# An antibody Fv against an ABM domain-containing protein

The target, an ABM domain-containing protein: MTISVIANIKAKSDQKETLEALLKSVIEPTLQEEGCLKYELYISENDSSRYFFLEEWRSREDLNIHLASDYIQSLFGNIQSLIESSDIVEIKKI

The starting Fv, numbered sequentially along each chain: VH: EVQLQQSGAELVRAGSSVKMSCKASGYTFTDHRMNWVKQRPGQGLEWIGYIRPYNDNTKYNEKFKGKTTLTVDKSSSTAYMQLRSLTSEDSAVYFCARLPYETYSGHLDYWGQGTTLTVSS VL: DIQMTQTTSSLSASLGDRVTISCRASQDIIKFLNWYQQKPDGTVSLLIYYASKLQSGVPSRFSGSGSGTDYSLTISNLEQEDIATYFCQQGYSLPWTFGGGTKLEIK

Modelled complex:
Amino acid sequence: MTISVIANIKAKSDQKETLEALLKSVIEPTLQEEGCLKYELYISENDSSRYFFLEEWRSREDLNIHLASDYIQSLFGNIQSLIESSDIVEIKKI
Amino acid sequence: EVQLQQSGAELVRAGSSVKMSCKASGYTFTDHRMNWVKQRPGQGLEWIGYIRPYNDNTKYNEKFKGKTTLTVDKSSSTAYMQLRSLTSEDSAVYFCARLPYETYSGHLDYWGQGTTLTVSS
Amino acid sequence: DIQMTQTTSSLSASLGDRVTISCRASQDIIKFLNWYQQKPDGTVSLLIYYASKLQSGVPSRFSGSGSGTDYSLTISNLEQEDIATYFCQQGYSLPWTFGGGTKLEIK
């Protein structure tokens, strides 16, 4: 029913501040989406260039609305040159 | 067609309370947050708050906490706003307005016609 | 709270003119900027959302642009029915806030 997501995003070494600002900028509007149950940004204690989103969505449809939104598509486009890697996984509680 | 039909004008005394209504039609009432907006004469628009009809969750602008209570009746697809302890500062036109479900940018896509409240001393 | 400023409170133009109404946010709102029209009879309708997206049923002579803190609404080929007050609003963070409005008149 609910969809849990972990996004693991690694900044290029000289792009941390720019990436972090962009990632932070989408938190408020995401939390206002009808289907958003959790949306939290973390930085790794082991790698100060590595960021994690911990997300929970009410449904598959609600997650798809978020991912297709203009502001998230814009975020994806804007961060491409700033990141070394990204890994976005859906997870399930066992 | 989406329509929001608001209750008629109110003339009330200072210190009393008033409850106005917004009846929705043309969409699934429980899918969309209902917002309320205040407009005083010669003044801009102020967002009061919203309510989620499916679970009664509310968010209020801090300026209106304590002044307002938002409720819904799902069976009649009607949203209500109660204002308490009325003063002349509460004299205004009050709008209900719908928040869209699928495209989110914090915009209010359909508005009621407004309810005029006049508070007399 | 994010402050929304429309420095022009009233504007006069002729039929057929191109009119631009400006709006400034006190911080970056990443295109979470919406425009509303309030007719003289008091009715309010959405024109533009997300800075530039046209609401269904709104004539194409209305357009929006901007990013960051600076946004504008443009009305091309002004018509009599465009006599109204125009409000911008940020949808970025609660509380949502409105500009003071720009009243458009035909001279």

All structures here were predicted, and every outcome was computed from their interfaces rather than measured.

## The VH loops and the target's Glu34

The first variant changed VH Arg33 to Asp and VH Tyr101 to Arg. The arginine had hydrogen-bonded to the backbone of target Gln32 and formed a salt bridge with target Glu34, while the tyrosine lay against Glu34 and hydrogen-bonded to target Arg58. The variant ranked far worse than the starting design, which remained the template, and no reliable binding mode emerged. Aspartate facing Glu34 would plausibly turn attraction into repulsion.

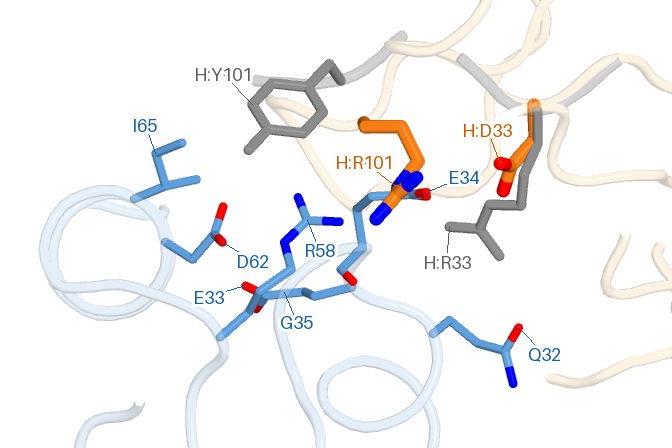
VH Arg33 to Asp and Tyr101 to Arg, overlaid on the template's pose near target Glu34 and Arg58, with old side chains gray, new ones orange and target residues blue. In every panel, a dashed line is a polar contact in that particular model; the text counts only contacts that most of the models share.

VH Tyr101 to Arg was next paired with VH Glu102 to Ile, replacing a glutamate that touched target Ile65 and sat near the like charge of Glu61. The pair was predicted to be neutral and was not kept. VH Ile102 still met Ile65, while VH Arg101 approached the target's Arg58, perhaps trading one repulsion for another. This tolerance cast further suspicion on the earlier VH Asp33.

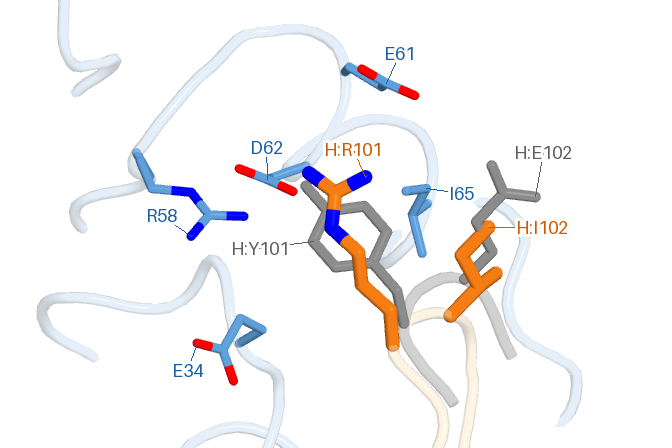
VH Tyr101 to Arg and Glu102 to Ile beside target Arg58, Glu61 and Ile65.

Another variant combined VH Arg52 to Asn, VH Tyr104 to Phe, VL Ile30 to Val and VL Ser93 to Asp. On the target, the arginine had paired with Glu34 and the tyrosine had rested on Gln32 and Glu33; the isoleucine grazed Ser25 and Val26, and the serine grazed Glu28. Predicted binding diminished sharply, leaving no trustworthy pose. The lost salt bridge and the new acid near Glu28 were both possible causes.

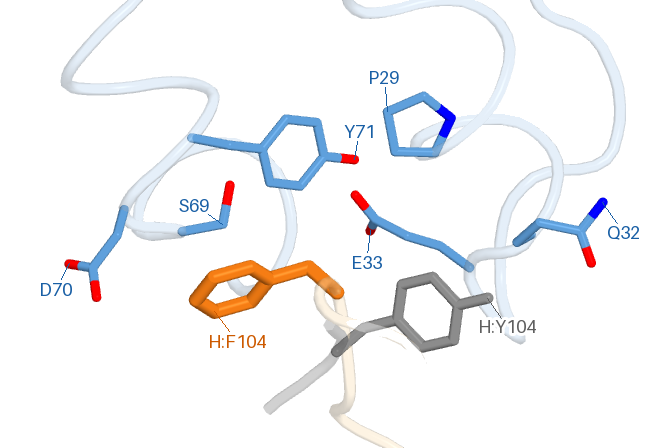
VH Tyr104 to Phe, overlaid on the template's pose near target Pro29, Gln32 and Glu33.

## Around the target's Asp70 and Arg58

VH Tyr50 to Val accompanied VL Tyr50 to Phe. The VH ring had only brushed target Gln32, whereas the VL ring lay against target Asp70 and Tyr71. The combination ranked much worse and could not be placed with confidence. Either the VL hydroxyl or the VH ring's bulk may have mattered, but the contacts did not settle it.

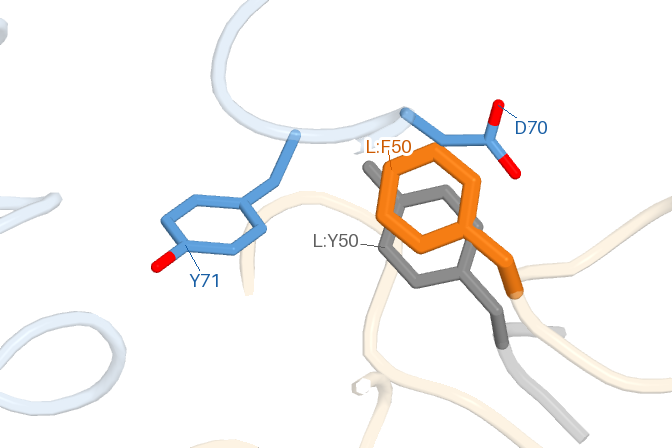
VL Tyr50 to Phe beside target Asp70 and Tyr71.

VH Tyr54 to Arg and VH Thr103 to Asn altered a tyrosine that skimmed target Glu34 and Arg58 and a threonine with no consistent contact. These swaps were predicted to boost binding, and the variant became the template. VH Arg54 sat near the like-charged Arg58, and VH Asn103 just reached target Ser69 and Asp70, which hardly explained the gain. It may have come from closer packing elsewhere: VH Tyr101 on target Ile65, VH Tyr104 on Pro29 and VL Ile30 on Ser25.

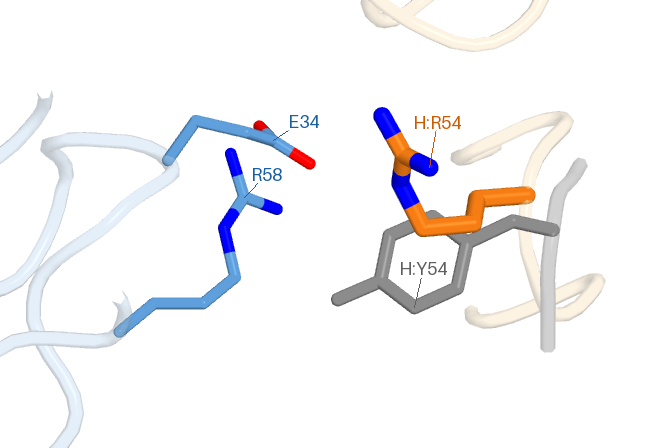
VH Tyr54 to Arg beside target Glu34 and Arg58.

## The CDR3 loops and the helix carrying target Pro29

On this template, VH Tyr101 to Arg was combined with VL Tyr92 to Gly. The VH tyrosine had leaned on target Ile65; the VL tyrosine had covered target Ser25 and Pro29 and hydrogen-bonded to the Ser25 backbone. The result was predicted to be strongly deleterious, with no dependable pose. Since VH Arg101 had been tolerated before, stripping away the VL ring was the likelier cause.

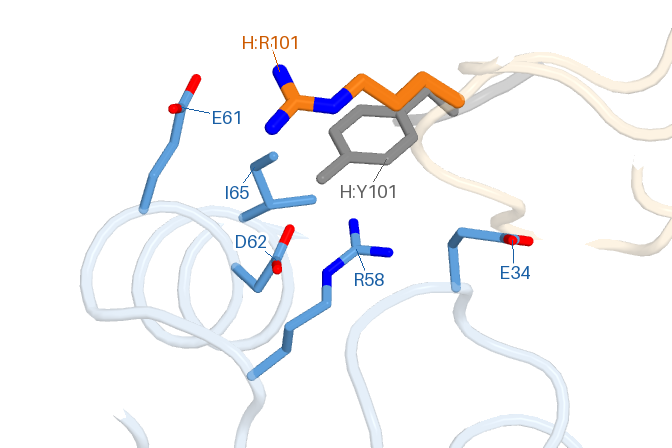
VH Tyr101 to Arg, overlaid on the template's pose near target Arg58, Glu61 and Ile65.

VH Tyr101 to Pro came with VL Ser93 to Asp, altering the contact with target Ile65 and a hydrogen bond the serine now made to target Glu28. This variant ranked far worse, and its placement was uncertain. Proline may have distorted the loop, or aspartate may have repelled Glu28.

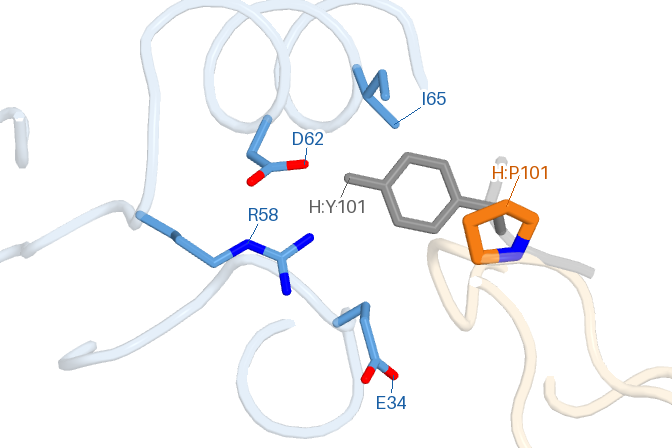
VH Tyr101 to Pro, overlaid on the template's pose near target Glu34 and Ile65.

The next variant carried VH Arg33 to Leu, VH Glu102 to Tyr, VH Tyr104 to Met and VL Lys53 to Arg. The old residues had, respectively, bonded to target Gln32 and Glu34, touched Ile65, spanned Pro29, Gln32 and Glu33, and paired with Asp70. Together the swaps were predicted to diminish binding greatly, and no credible complex resulted. Leucine could supply none of the arginine's polar bonds, although any of the swaps might have contributed.

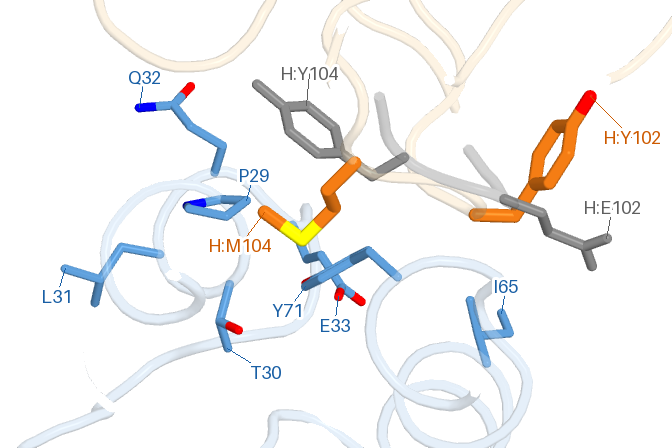
VH Tyr104 to Met and Glu102 to Tyr, overlaid on the template's pose near target Pro29, Gln32 and Ile65.

## CDR-H3 and its neighbors, from target Pro29 to Tyr71

VH Tyr50 to Ala, VH Tyr101 to Arg, VH Tyr104 to Pro and VL Phe32 to Leu were then made together. In that order, the rings had grazed target Gln32, touched Ile65, covered Pro29, Gln32 and Glu33, and rested on Pro29 and Tyr71. The variant ranked better and took over as the template.

VH Arg101 now formed salt bridges with target Glu61 and Asp62 and lay along Ile65, though still near Arg58. VH Pro104 met Glu33, Ile65 and Ser69, VL Leu32 kept the phenylalanine's partners, and VH Ala50 made no lasting contact. The salt bridges offered a likely explanation, but they had not appeared with the neutral Arg101 variant, so the surrounding residues probably mattered.

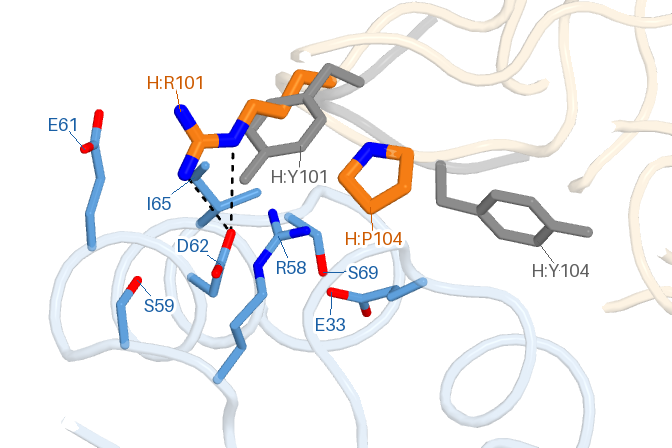
VH Tyr104 to Pro and Tyr101 to Arg beside target Glu33, Glu61, Asp62 and Ile65.

VL Leu32 to Pro and VL Tyr50 to Phe changed residues that both touched target Tyr71, the first also reaching Pro29 and the second Asp70. The variant ranked far below the template and lacked a convincing pose. Proline may have bent CDR-L1, but the recurrence of VL Phe50 in a poor variant also suggested a role for the hydroxyl.

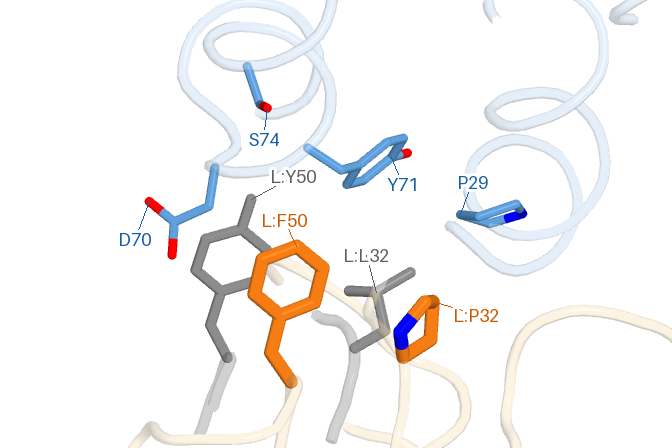
VL Tyr50 to Phe and Leu32 to Pro beside target Pro29, Asp70 and Tyr71.

VH Arg33 to Glu was joined by VL Ser93 to Val. The arginine had hydrogen-bonded to the target's Gln32 backbone and pressed against Glu34, and the serine had touched Glu28. The pair was predicted to be highly deleterious, and no well-defined complex formed. As with aspartate, an acid beside Glu34 seemed the likely problem.

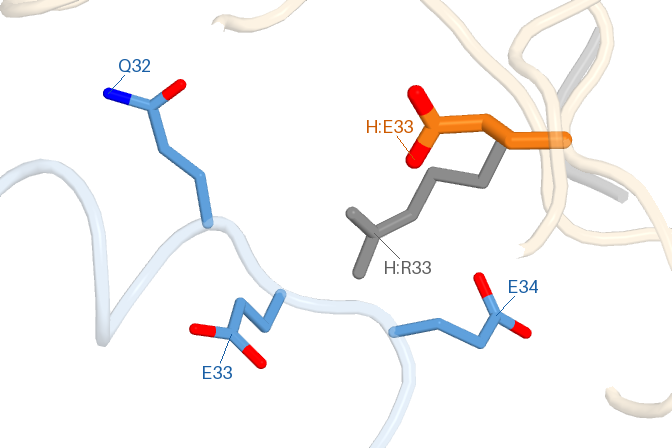
VH Arg33 to Glu, overlaid on the template's pose near target Gln32, Glu33 and Glu34.

VH Ala50 to Tyr and VH Pro104 to Tyr restored starting residues, replacing an alanine without steady contacts and a proline against target Glu33, Ile65 and Ser69. This was predicted to be beneficial, and both swaps entered the template. VH Tyr104 spread across target Pro29, Gln32, Glu33 and Tyr71, VH Glu102 regained Ile65, and VH Tyr50 only brushed Gln32. The broad ring at VH position 104 probably helped most, and the earlier gain had apparently come despite losing these tyrosines.

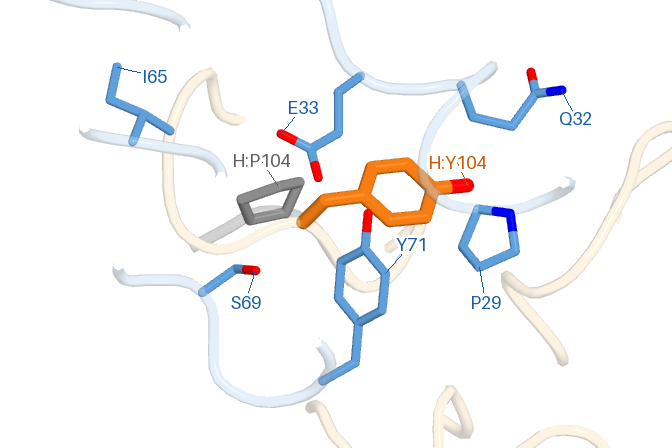
VH Pro104 to Tyr among target Pro29, Gln32, Glu33 and Tyr71.

## Where CDR-L3 meets the target

VL Tyr92 to Arg and VL Leu94 to Lys replaced a ring that lay on target Glu28 and Pro29 and hydrogen-bonded to the Ser25 backbone, and a leucine resting on Gln32. Predicted binding fell steeply, with no reliable arrangement. Despite the nearby Glu28, flexible cations seemed poor substitutes for this packing.

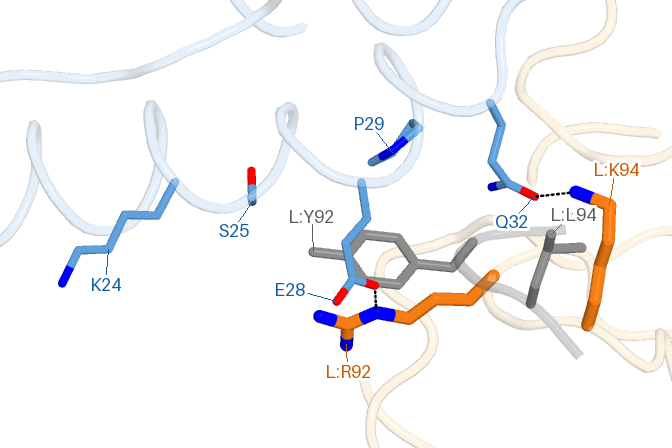
VL Tyr92 to Arg and Leu94 to Lys beside target Ser25, Glu28, Pro29 and Gln32.

## The surfaces around target Tyr71 and Asp62

VH Arg101 to Gly and VH Tyr104 to Gln removed the arginine bridging target Glu61 and Asp62 and the ring spanning Pro29, Gln32, Glu33 and Tyr71. The variant ranked far worse. The glycine made no stable contact, and the glutamine kept only Glu33. VL Leu32 also left Tyr71, and VH Asn103 lost the hydrogen bonds it had by then formed to target Asp70, suggesting that the swapped residues supported their neighbors.

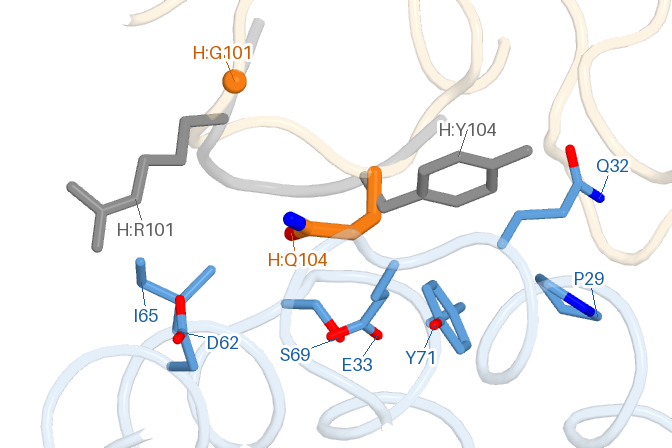
VH Tyr104 to Gln and Arg101 to Gly near target Glu33, Asp62 and Tyr71.

VL Leu32 to Val and VL Tyr50 to Met altered the side chains against target Pro29, Asp70 and Tyr71. These swaps were predicted to diminish binding severely and gave no secure pose. Valine is shorter than leucine and methionine lacks a ring, so Tyr71 may have been poorly covered.

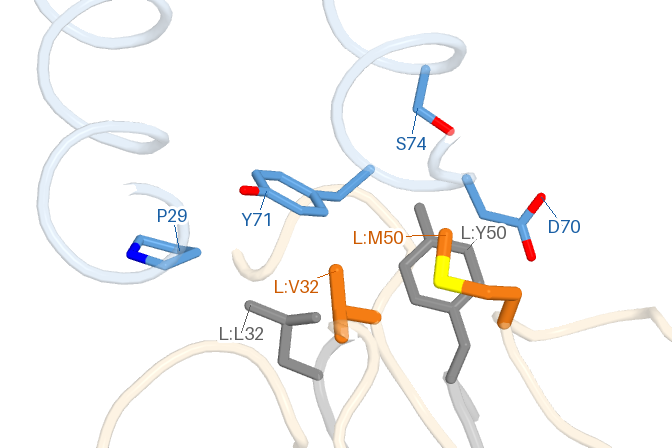
VL Tyr50 to Met and Leu32 to Val beside target Pro29, Asp70 and Tyr71.

VH Arg101 to Ser and VH Tyr104 to Asn again replaced the partner of target Glu61 and Asp62 and the ring between Pro29 and Tyr71. The combination ranked much worse. The serine found no regular partner, the asparagine merely grazed Tyr71, and VH Arg33 lost its salt bridge to target Glu34. New contacts elsewhere, including a hydrogen bond from VL Tyr50 to the target's Asp70 backbone, evidently did not compensate for the short side chains.

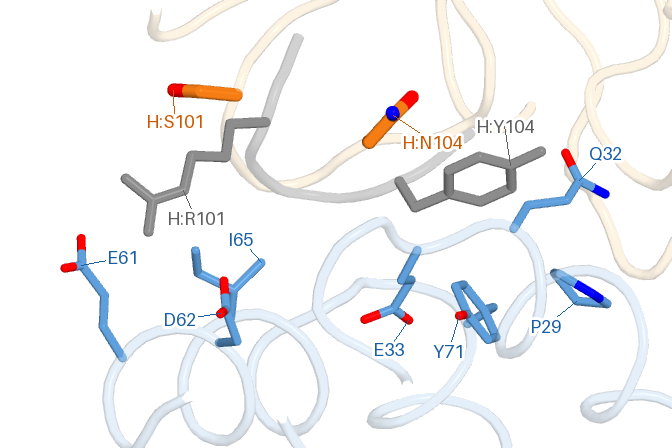
VH Tyr104 to Asn and Arg101 to Ser near target Glu61, Asp62 and Tyr71.

VH Tyr104 to Lys changed that same ring, alongside VL Ile30 to Leu, at a residue touching target Ser25. The pair was predicted to be strongly deleterious. The leucine added target Val26, and VL Tyr92 and Trp96 gained hydrogen bonds to Gln32, but the lysine touched only Glu33 and VH Arg101 lost its bridge to Asp62. A slender cation probably could not replace the ring's broad contact.

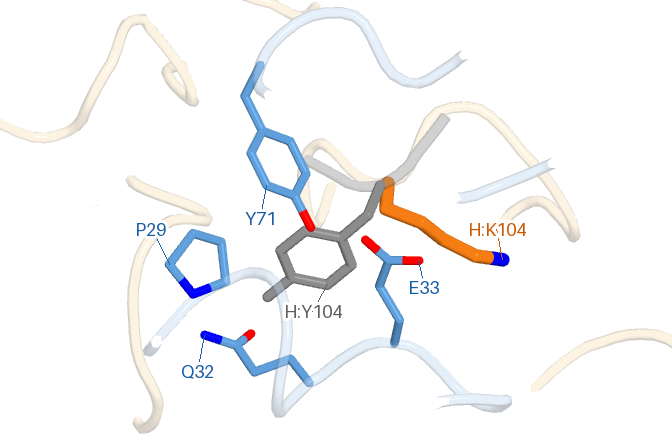
VH Tyr104 to Lys near target Pro29, Gln32, Glu33 and Tyr71.

## What the target wants from a binder

The best design was the template with both tyrosines restored. It carried VH Tyr54 to Arg, VH Tyr101 to Arg, VH Thr103 to Asn and VL Phe32 to Leu, had a confidently predicted interface, and ranked far better than the start.

Its sequence: VH: EVQLQQSGAELVRAGSSVKMSCKASGYTFTDHRMNWVKQRPGQGLEWIGYIRPRNDNTKYNEKFKGKTTLTVDKSSSTAYMQLRSLTSEDSAVYFCARLPRENYSGHLDYWGQGTTLTVSS VL: DIQMTQTTSSLSASLGDRVTISCRASQDIIKLLNWYQQKPDGTVSLLIYYASKLQSGVPSRFSGSGSGTDYSLTISNLEQEDIATYFCQQGYSLPWTFGGGTKLEIK

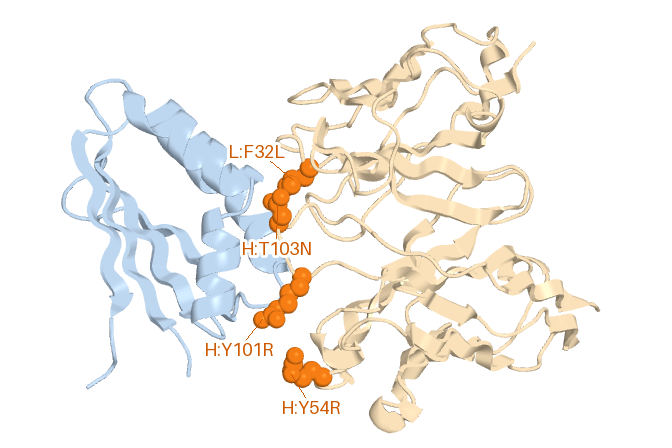
The final complex, with the target pale blue, the binder pale orange and side chains that differ from the start as orange spheres.

Because swaps always came in groups, preferences at single positions remained inferences. The predictions favored positive charges facing the target's acids: VH Arg33 and Arg52 at Glu34, VH Arg101 at Glu61 and Asp62, and VL Lys53 at Asp70, where VH Asn103 added hydrogen bonds. They also favored broad packing around target Pro29 and Tyr71, from tyrosines at VH 104, VL 50 and VL 92 and a leucine or phenylalanine at VL 32, with VL Leu94 resting on target Gln32.

The predictions disfavored variants with an acid at VH 33 or VL 93, a very small residue at VH 101, a non-aromatic polar side chain at VH 104, or anything tried in place of VL Tyr50 or Tyr92. Arginines near the target's Arg58 were tolerated, so a nearby like charge alone was no reason to reject a design.